Notes on a minibinder for an FkbM methyltransferase domain

The binder covered a patch of helices and an adjoining loop on a methyltransferase FkbM domain-containing protein from an Acidobacteriota bacterium. The helices were rich in basic side chains, while the loop held a phenylalanine among acidic residues. All structures and binding effects here were computed, and would need experiments to confirm them.

Target sequence: MLKANGIDFKTIVDVGVGNDGTPVLIDLYPTAKHILIEKDTVVFDDIVRRYTSARIEYELIEAKVDEFEPSLNNILKRHKHKWARPCLLKIDIDGLDLQVVRGAVELFPYVDWIMIETTIKLNRLYNKLNFLSGEHKWVLWDIVDPHYGYGRLAQVDLLFCNAGVYEELEQKHNKSYTPIQI

Starting binder, with 71 residues: MRRKASGGEKKALKRLLRALDKLEKALAKEYKKQKSKLSSDEDKEELRKIMREVFSEIFEIEEAIDERLEQ

The two are predicted to dock like this:
């Protein structure tokens, strides 16, 4: 979806990488640098094997990310000045996604897209929308990766772009707009 | 005029960064302790806002130190 919109990320910050990485991001963005943040060292060998065999440029950082310490602000305070743009920040940490993105605000001027997982329960969804769009002016661009439980939607990924990216994309009309009302 | 930091100044600035790291750890520990003592969500949110401001100021100081060290 993101690649189909002409977005070729140069840097991917992948928070909560899991067992052996994020295969969809490896497949779609093999030339990006992937900065991988994971707390569980038991999975590190699998991550290293996956990314090395796929010839991905990556850096693997052990951290249990929190809002304040260690925050993404602190972990990546020097990286943000060096990474290539456009940058995707992907957050997928069980139960802590809002706390993690709250601790990333100092990175926002250096990030072009944020993807954050959410259950569809109102307080979970609303709090993420309010923080990113209400308080920090990120634009909800798409909702992807739906997961269903008990016959209904249970979880999605929210995709936000920063306001400057949104304005550039709207000016370029990257998303084809075809009037149907003829 | 932009003046390069001396070797002595760089050593002092690096020591200050380590001290700020220790302060951040102590503040985060204290935040979790004080938060656990609060019963209302409103009081917890007010504490979180205070902490956000404090960490933002520390981050600004760290950015200034890093910029000086890069000169």
């Amino acid at each position: 979806m993101l690649k189909a919109n002409g977005i070729d990320f140069k840097t991917i910050v992948d928070v909560g990488v899991g067992n052996d990485g994020t295969p969809v991001l490896i497949d779609l963005y093999p030339t990006a640098k992937h900065i991988l943040i994971e707390k569980d060292t038991v999975v590190f060998d699998d991550i290293v094997r996956r990314y090395t065999s796929a010839r991905i440029e990556y850096e693997l950082i052990e951290a249990k990310v929190d809002e304040f310490e260690p925050s993404l602000n602190n972990i990546l305070k020097r990286h943000k000045h060096k990474w290539a743009r456009p940058c995707l920040l992907k957050i997928d940490i069980d139960g802590l996604d809002l706390q993690v993105v709250r601790g990333a605000v100092e990175l926002f001027p250096y990030v072009d897209w944020i993807m954050i997982e959410t259950t569809i329960k109102l307080n979970r969804l609303y709090n993420k929308l309010n923080f990113l769009s209400g308080e920090h002016k990120w634009v909800l661009w798409d909702i992807v990766d739906p997961h269903y439980g008990y016959g209904r939607l249970a979880q999605v990924d929210l995709l936000f772009c920063n306001a400057g990216v949104y304005e550039e994309l709207e000016q370029k009309h990257n998303k084809s707009y075809t009037p149907i009302q003829i | 005029m932009r003046r390069k930091a001396s070797g002595g100044e760089k050593k002092a600035l690096k020591r200050l960064l380590r001290a700020l790291d220790k302060l951040e750890k102590a503040l985060a520990k204290e935040y979790k302790k004080q938060k656990s003592k609060l019963s209302s969500d409103e009081d917890k949110e007010e504490l979180r806002k205070i902490m956000r401001e404090v960490f933002s100021e520390i981050f600004e100081i760290e950015e200034a130190i890093d910029e000086r060290l890069e000169q």

Two binder helices formed the starting interface. Binder Y31, R48, M51, R52 and F55 gathered around target F68, and binder F59 lay against target N73 and E106. Binder D21, E62, E63 and D66 paired with target K77, K80 and R78. This was the first working design.

With R to Q at position 52, F to M at 59 and E to R at 62, predicted affinity fell sharply. No reliable pose emerged, so the new contacts were unknown. Binder E62 had formed a salt bridge with target K77, which an arginine would probably repel.

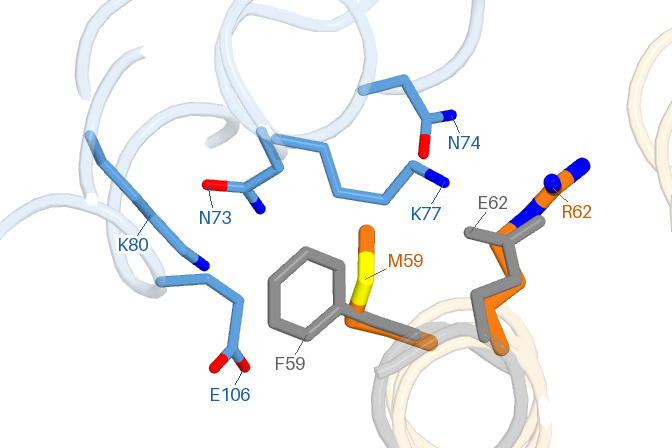
F to M at 59 and E to R at 62 near target N73, K77 and E106, with old side chains gray, new ones orange and target residues blue. These views use one predicted model apiece and draw its polar contacts as dashes; the text counts only contacts that most of the models share.

The modelled effect of F to W at position 59, E to H at 60 and D to I at 66 was positive. The larger ring of W59 added target F68 and S71 to its contacts, and H60 made a new hydrogen bond to target E106. I66 traded a salt bridge with target R78 for packing against K77, R78 and H81. Broader coverage plausibly helped, and all three changes entered the working design.

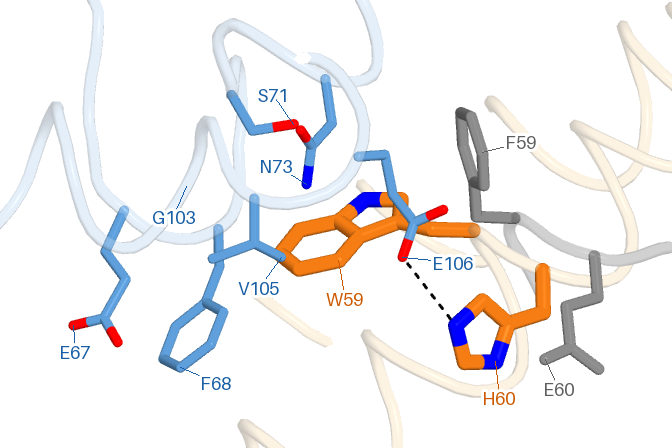
F to W at 59 and E to H at 60 near target F68, S71, N73 and E106.

Next came A to L at position 5 and F to H at 55. The predicted call was reduced binding. Binder position 5 had no stable contact before or after. H55 still touched target F68, but a smaller, more polar ring may have suited it less, and binder W59 lost contact with target F68 and S71.

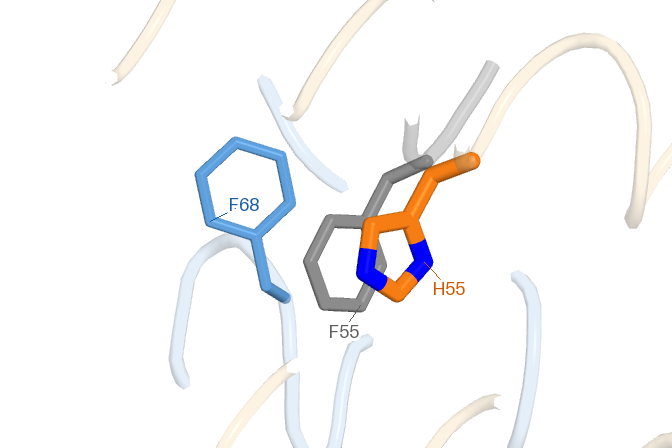
F to H at 55 beside target F68.

The variant with K to N at position 25 and E to W at 63 lost much of its predicted affinity. Binder K25 had rested on target E69, and binder E63 had bonded to target K80, H81 and Y110. Tryptophan may have been too bulky there, but there was no dependable pose to check.

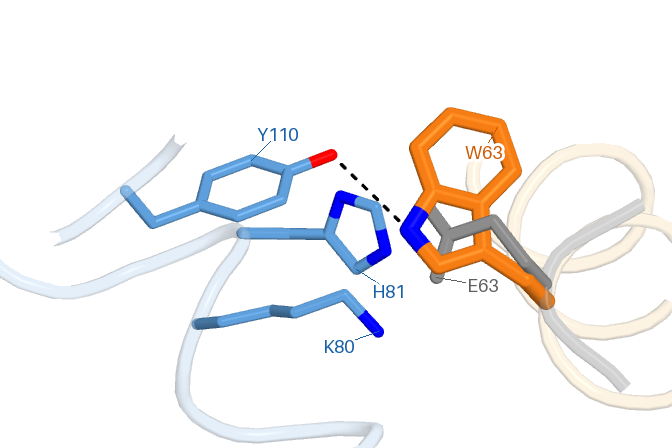
E to W at 63 near target K80, H81 and Y110.

For R to N at position 48, E to R at 63 and E to D at 70, predicted affinity was compromised. Binder R48 had packed against target E67, F68 and R102 and formed a salt bridge with E67, whereas the short N48 made only a hydrogen bond to E67. R63 left target K80 for E106, and D70 kept a salt bridge to target R78 but lost the one to K82.

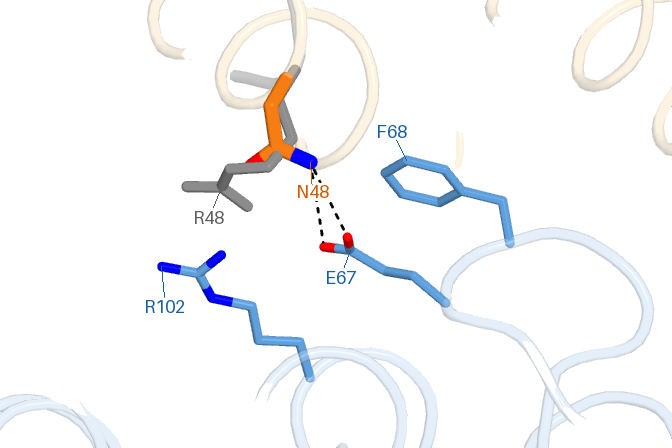
R to N at 48 near target E67, F68 and R102.

With D to S at position 21, K to H at 32 and E to Q at both 62 and 63, affinity was expected to decrease. Salt bridges to target D66 and K80 became hydrogen bonds, both bridges to target K77 disappeared, and the pose shifted. Removing so much charge pairing probably contributed.

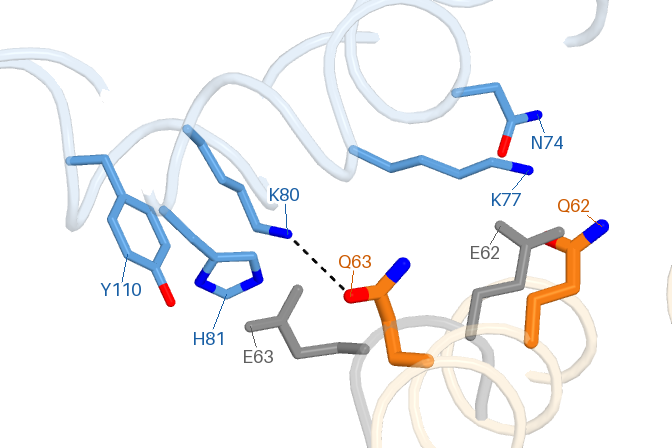
E to Q at 62 and 63 near target N74, K77 and K80.

The computed effect of D to N at position 21, E to K at 24 and E to D at 62 was negative. N21 only hydrogen-bonded to target K77, and the shorter D62 hardly reached it. K24 preserved a hydrogen bond to target N74 but put a positive charge near K77, which had now lost both salt bridges.

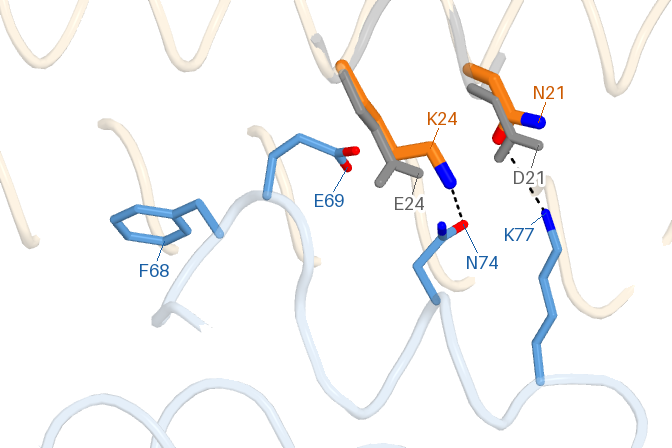
D to N at 21 and E to K at 24 near target N74 and K77.

Then came S to T at position 6 and E to V at 63, and the predicted call was enhanced binding. Binder position 6 remained without stable contacts. V63 gave up glutamate's polar bonds and packed against target K80. The pose shifted, and binder W59 left target F68 and S71 to pack on K80 and hydrogen-bond to the N73 backbone. A compact valine may have allowed this closer seating. Both changes were kept.

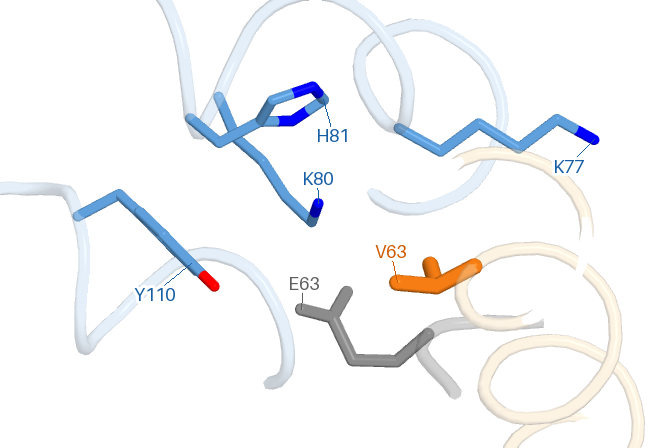
E to V at 63 near target K80, H81 and Y110.

The variant with K to V at position 25, R to F at 52, V to L at 63 and I to L at 66 lost affinity heavily in the model. V25 could not keep the salt bridge to target E69, although F52 added packing on target R102. L63 only grazed target K80, L66 lost target R78, and binder W59 returned to its earlier contacts. Side-chain shape seemed to matter as well as hydrophobicity.

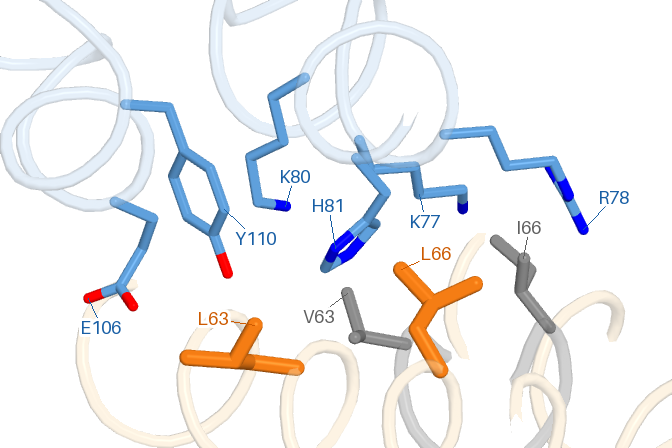
V to L at 63 and I to L at 66 near target K77, R78 and K80.

For L to M at position 16, D to E at 21, R to A at 52 and E to K at 53, predicted affinity was improved. The longer E21 kept the salt bridge to target K77, A52 still touched target F68, and binder positions 16 and 53 made no lasting contact. Binder H60 regained its hydrogen bond to target E106, but the contacts offered little further explanation. All four changes joined the working design.

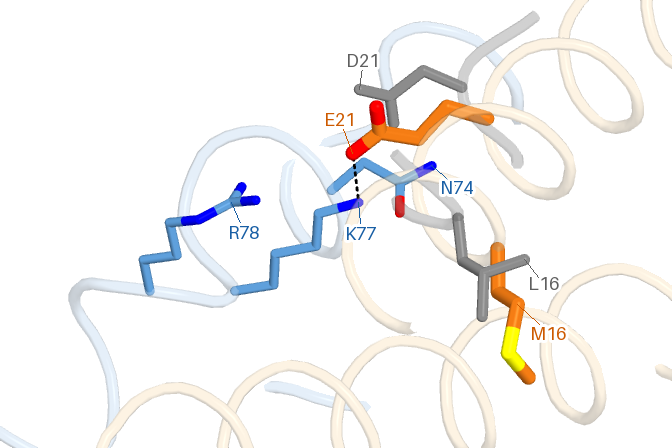
D to E at 21 and L to M at 16, with target N74, K77 and R78.

With M to S at position 1, R to L at 2, A to R at 52 and W to F at 59, affinity was expected to drop steeply. The first two positions made no stable contact, and R52 touched target F68 as alanine had. F59 gained target K77 but lost K80 and, lacking the indole NH, the hydrogen bond to the N73 backbone.

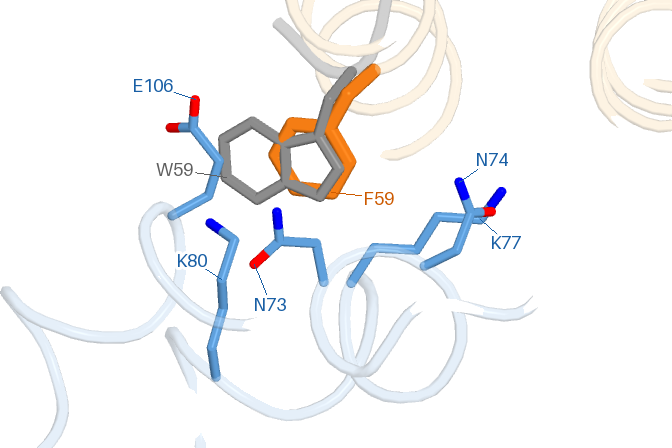
W to F at 59 near target N73, K77, K80 and E106.

The predicted effect of E to K at position 24 and W to Q at 59 was strongly negative. K24 again sat near the like-charged target K77. Q59 still touched target N73 and E106 but lost K80 and the backbone hydrogen bond, suggesting that a flexible amide was a poor substitute for the indole.

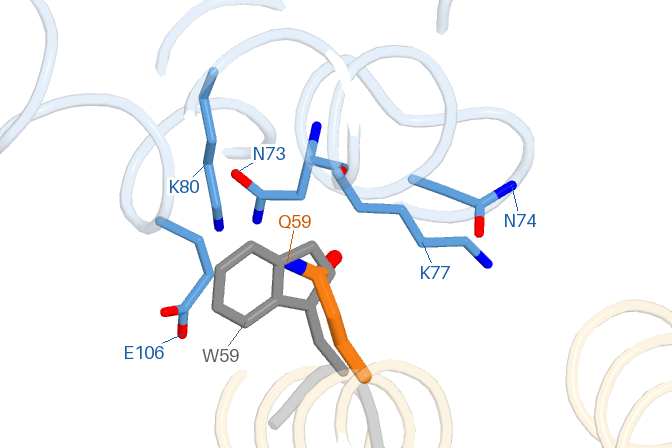
W to Q at 59 near target N73, K80 and E106.

Y to V at position 31, R to N at 48 and F to W at 55 followed. The predicted call was greatly reduced binding. V31 no longer reached target F68, and N48 lost the salt bridge to target E67 and the packing on R102. A new hydrogen bond from W55 to the target F68 backbone apparently did not compensate.

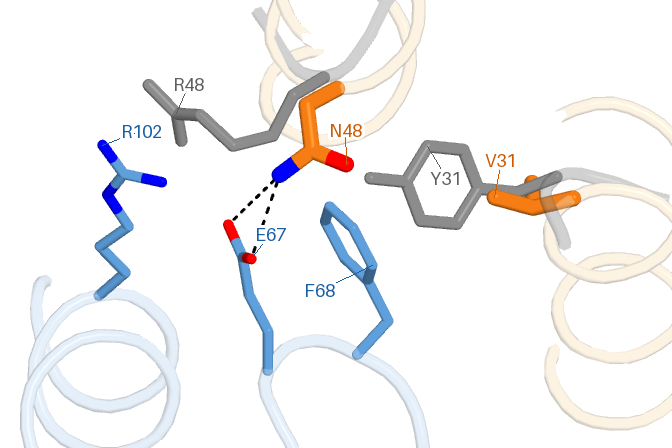
Y to V at 31 and R to N at 48 near target E67, F68 and R102.

The variant with E to K at position 21, K to R at 25, R to Y at 48 and H to S at 60 suffered a large predicted loss. R25 stayed on target E69, and Y48 even reached target F131 and the R102 backbone. However, the changed positions gave up salt bridges to target K77 and E67 and a hydrogen bond to E106, and binder W59 lost its hold on the target N73 backbone and K80.

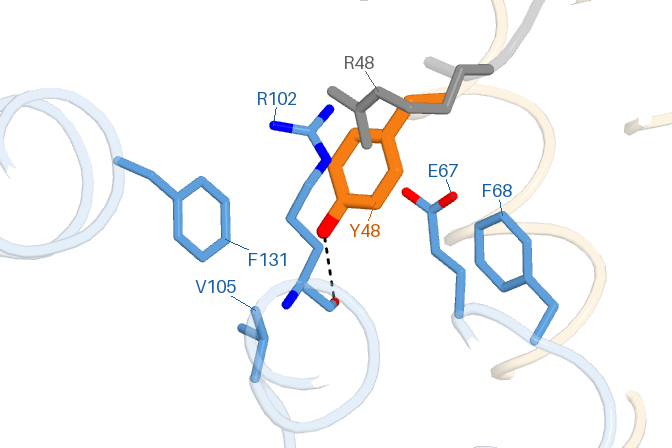
R to Y at 48 near target E67, F68, R102 and F131.

For R to H at position 48 and M to Y at 51, computed affinity was compromised. Y51 packed on target F68 as methionine had. H48 hydrogen-bonded to target E67 and R102 and relieved the like-charge contact with R102, but lost the E67 salt bridge, which may have been worth more.

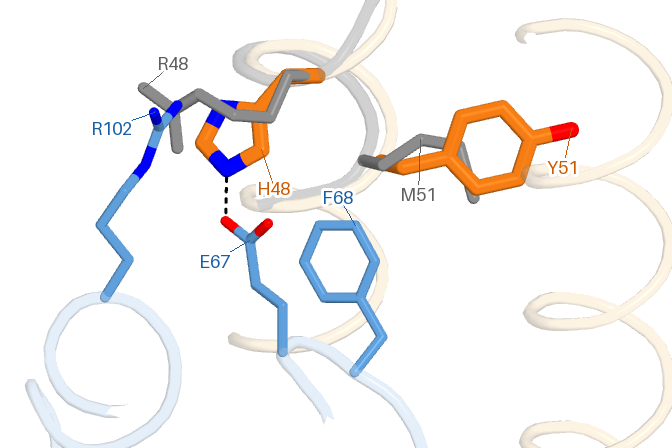
R to H at 48 and M to Y at 51 near target E67, F68 and R102.

With E to Q at position 24, E to D at 45, V to I at 63 and E to V at 70, affinity was expected to decline. Q24 and I63 kept their contacts with target N74 and K80, and D45 remained marginal to target R102. The clearest loss was at binder position 70, where valine could not replace a hydrogen bond to target H81 and a salt bridge to K82.

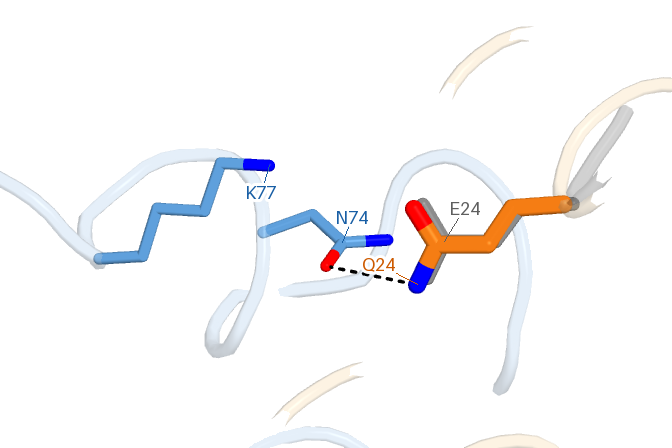
E to Q at 24 near target N74 and K77.

The modelled effect of A to V at position 28, E to D at 45 and E to L at 62 was negative. V28 still packed on target E69 and D45 remained peripheral, but L62 gave up the salt bridge to target K77. Binder E21 and K32 also lost their bridges to target K77 and D66.

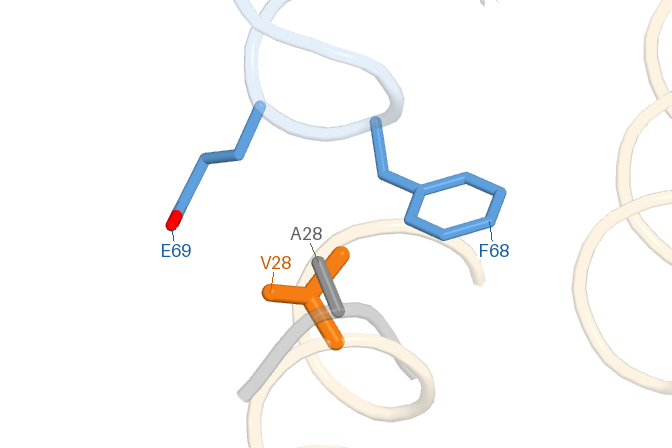
A to V at 28 near target F68 and E69.

The best design overall was the working design reached by the changes at positions 16, 21, 52 and 53. It also carried T6, W59, H60, V63 and I66, had a confidently modelled interface, and was predicted to bind far better than the start.

Final sequence: MRRKATGGEKKALKRMLRALEKLEKALAKEYKKQKSKLSSDEDKEELRKIMAKVFSEIWHIEVAIIERLEQ

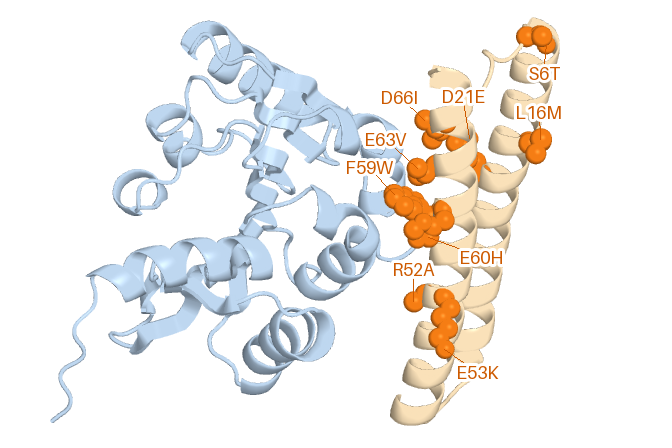
The final complex, with the target pale blue, the binder pale orange and side chains that differ from the start as orange spheres.

Since changes always came in groups, preferences at single positions remained inferences. The predictions favored tryptophan at binder position 59, packing on target N73, K80 and E106 and bonding to the N73 backbone, with H60 bonding to E106. They favored the branched V63 and I66 against target K80, K77 and R78. Around target F68 they favored binder Y31, M51 and F55, with alanine sufficient at 52.

They also favored matched charges: binder E21 and E62 for target K77, binder E70 for target K82, and binder R48 and K32 for target E67 and D66, with binder E24 hydrogen-bonding to target N74. They argued against positive charge near target K77, shortening or neutralizing binder E62, replacing binder R48 or W59, and anything larger than valine at binder position 63.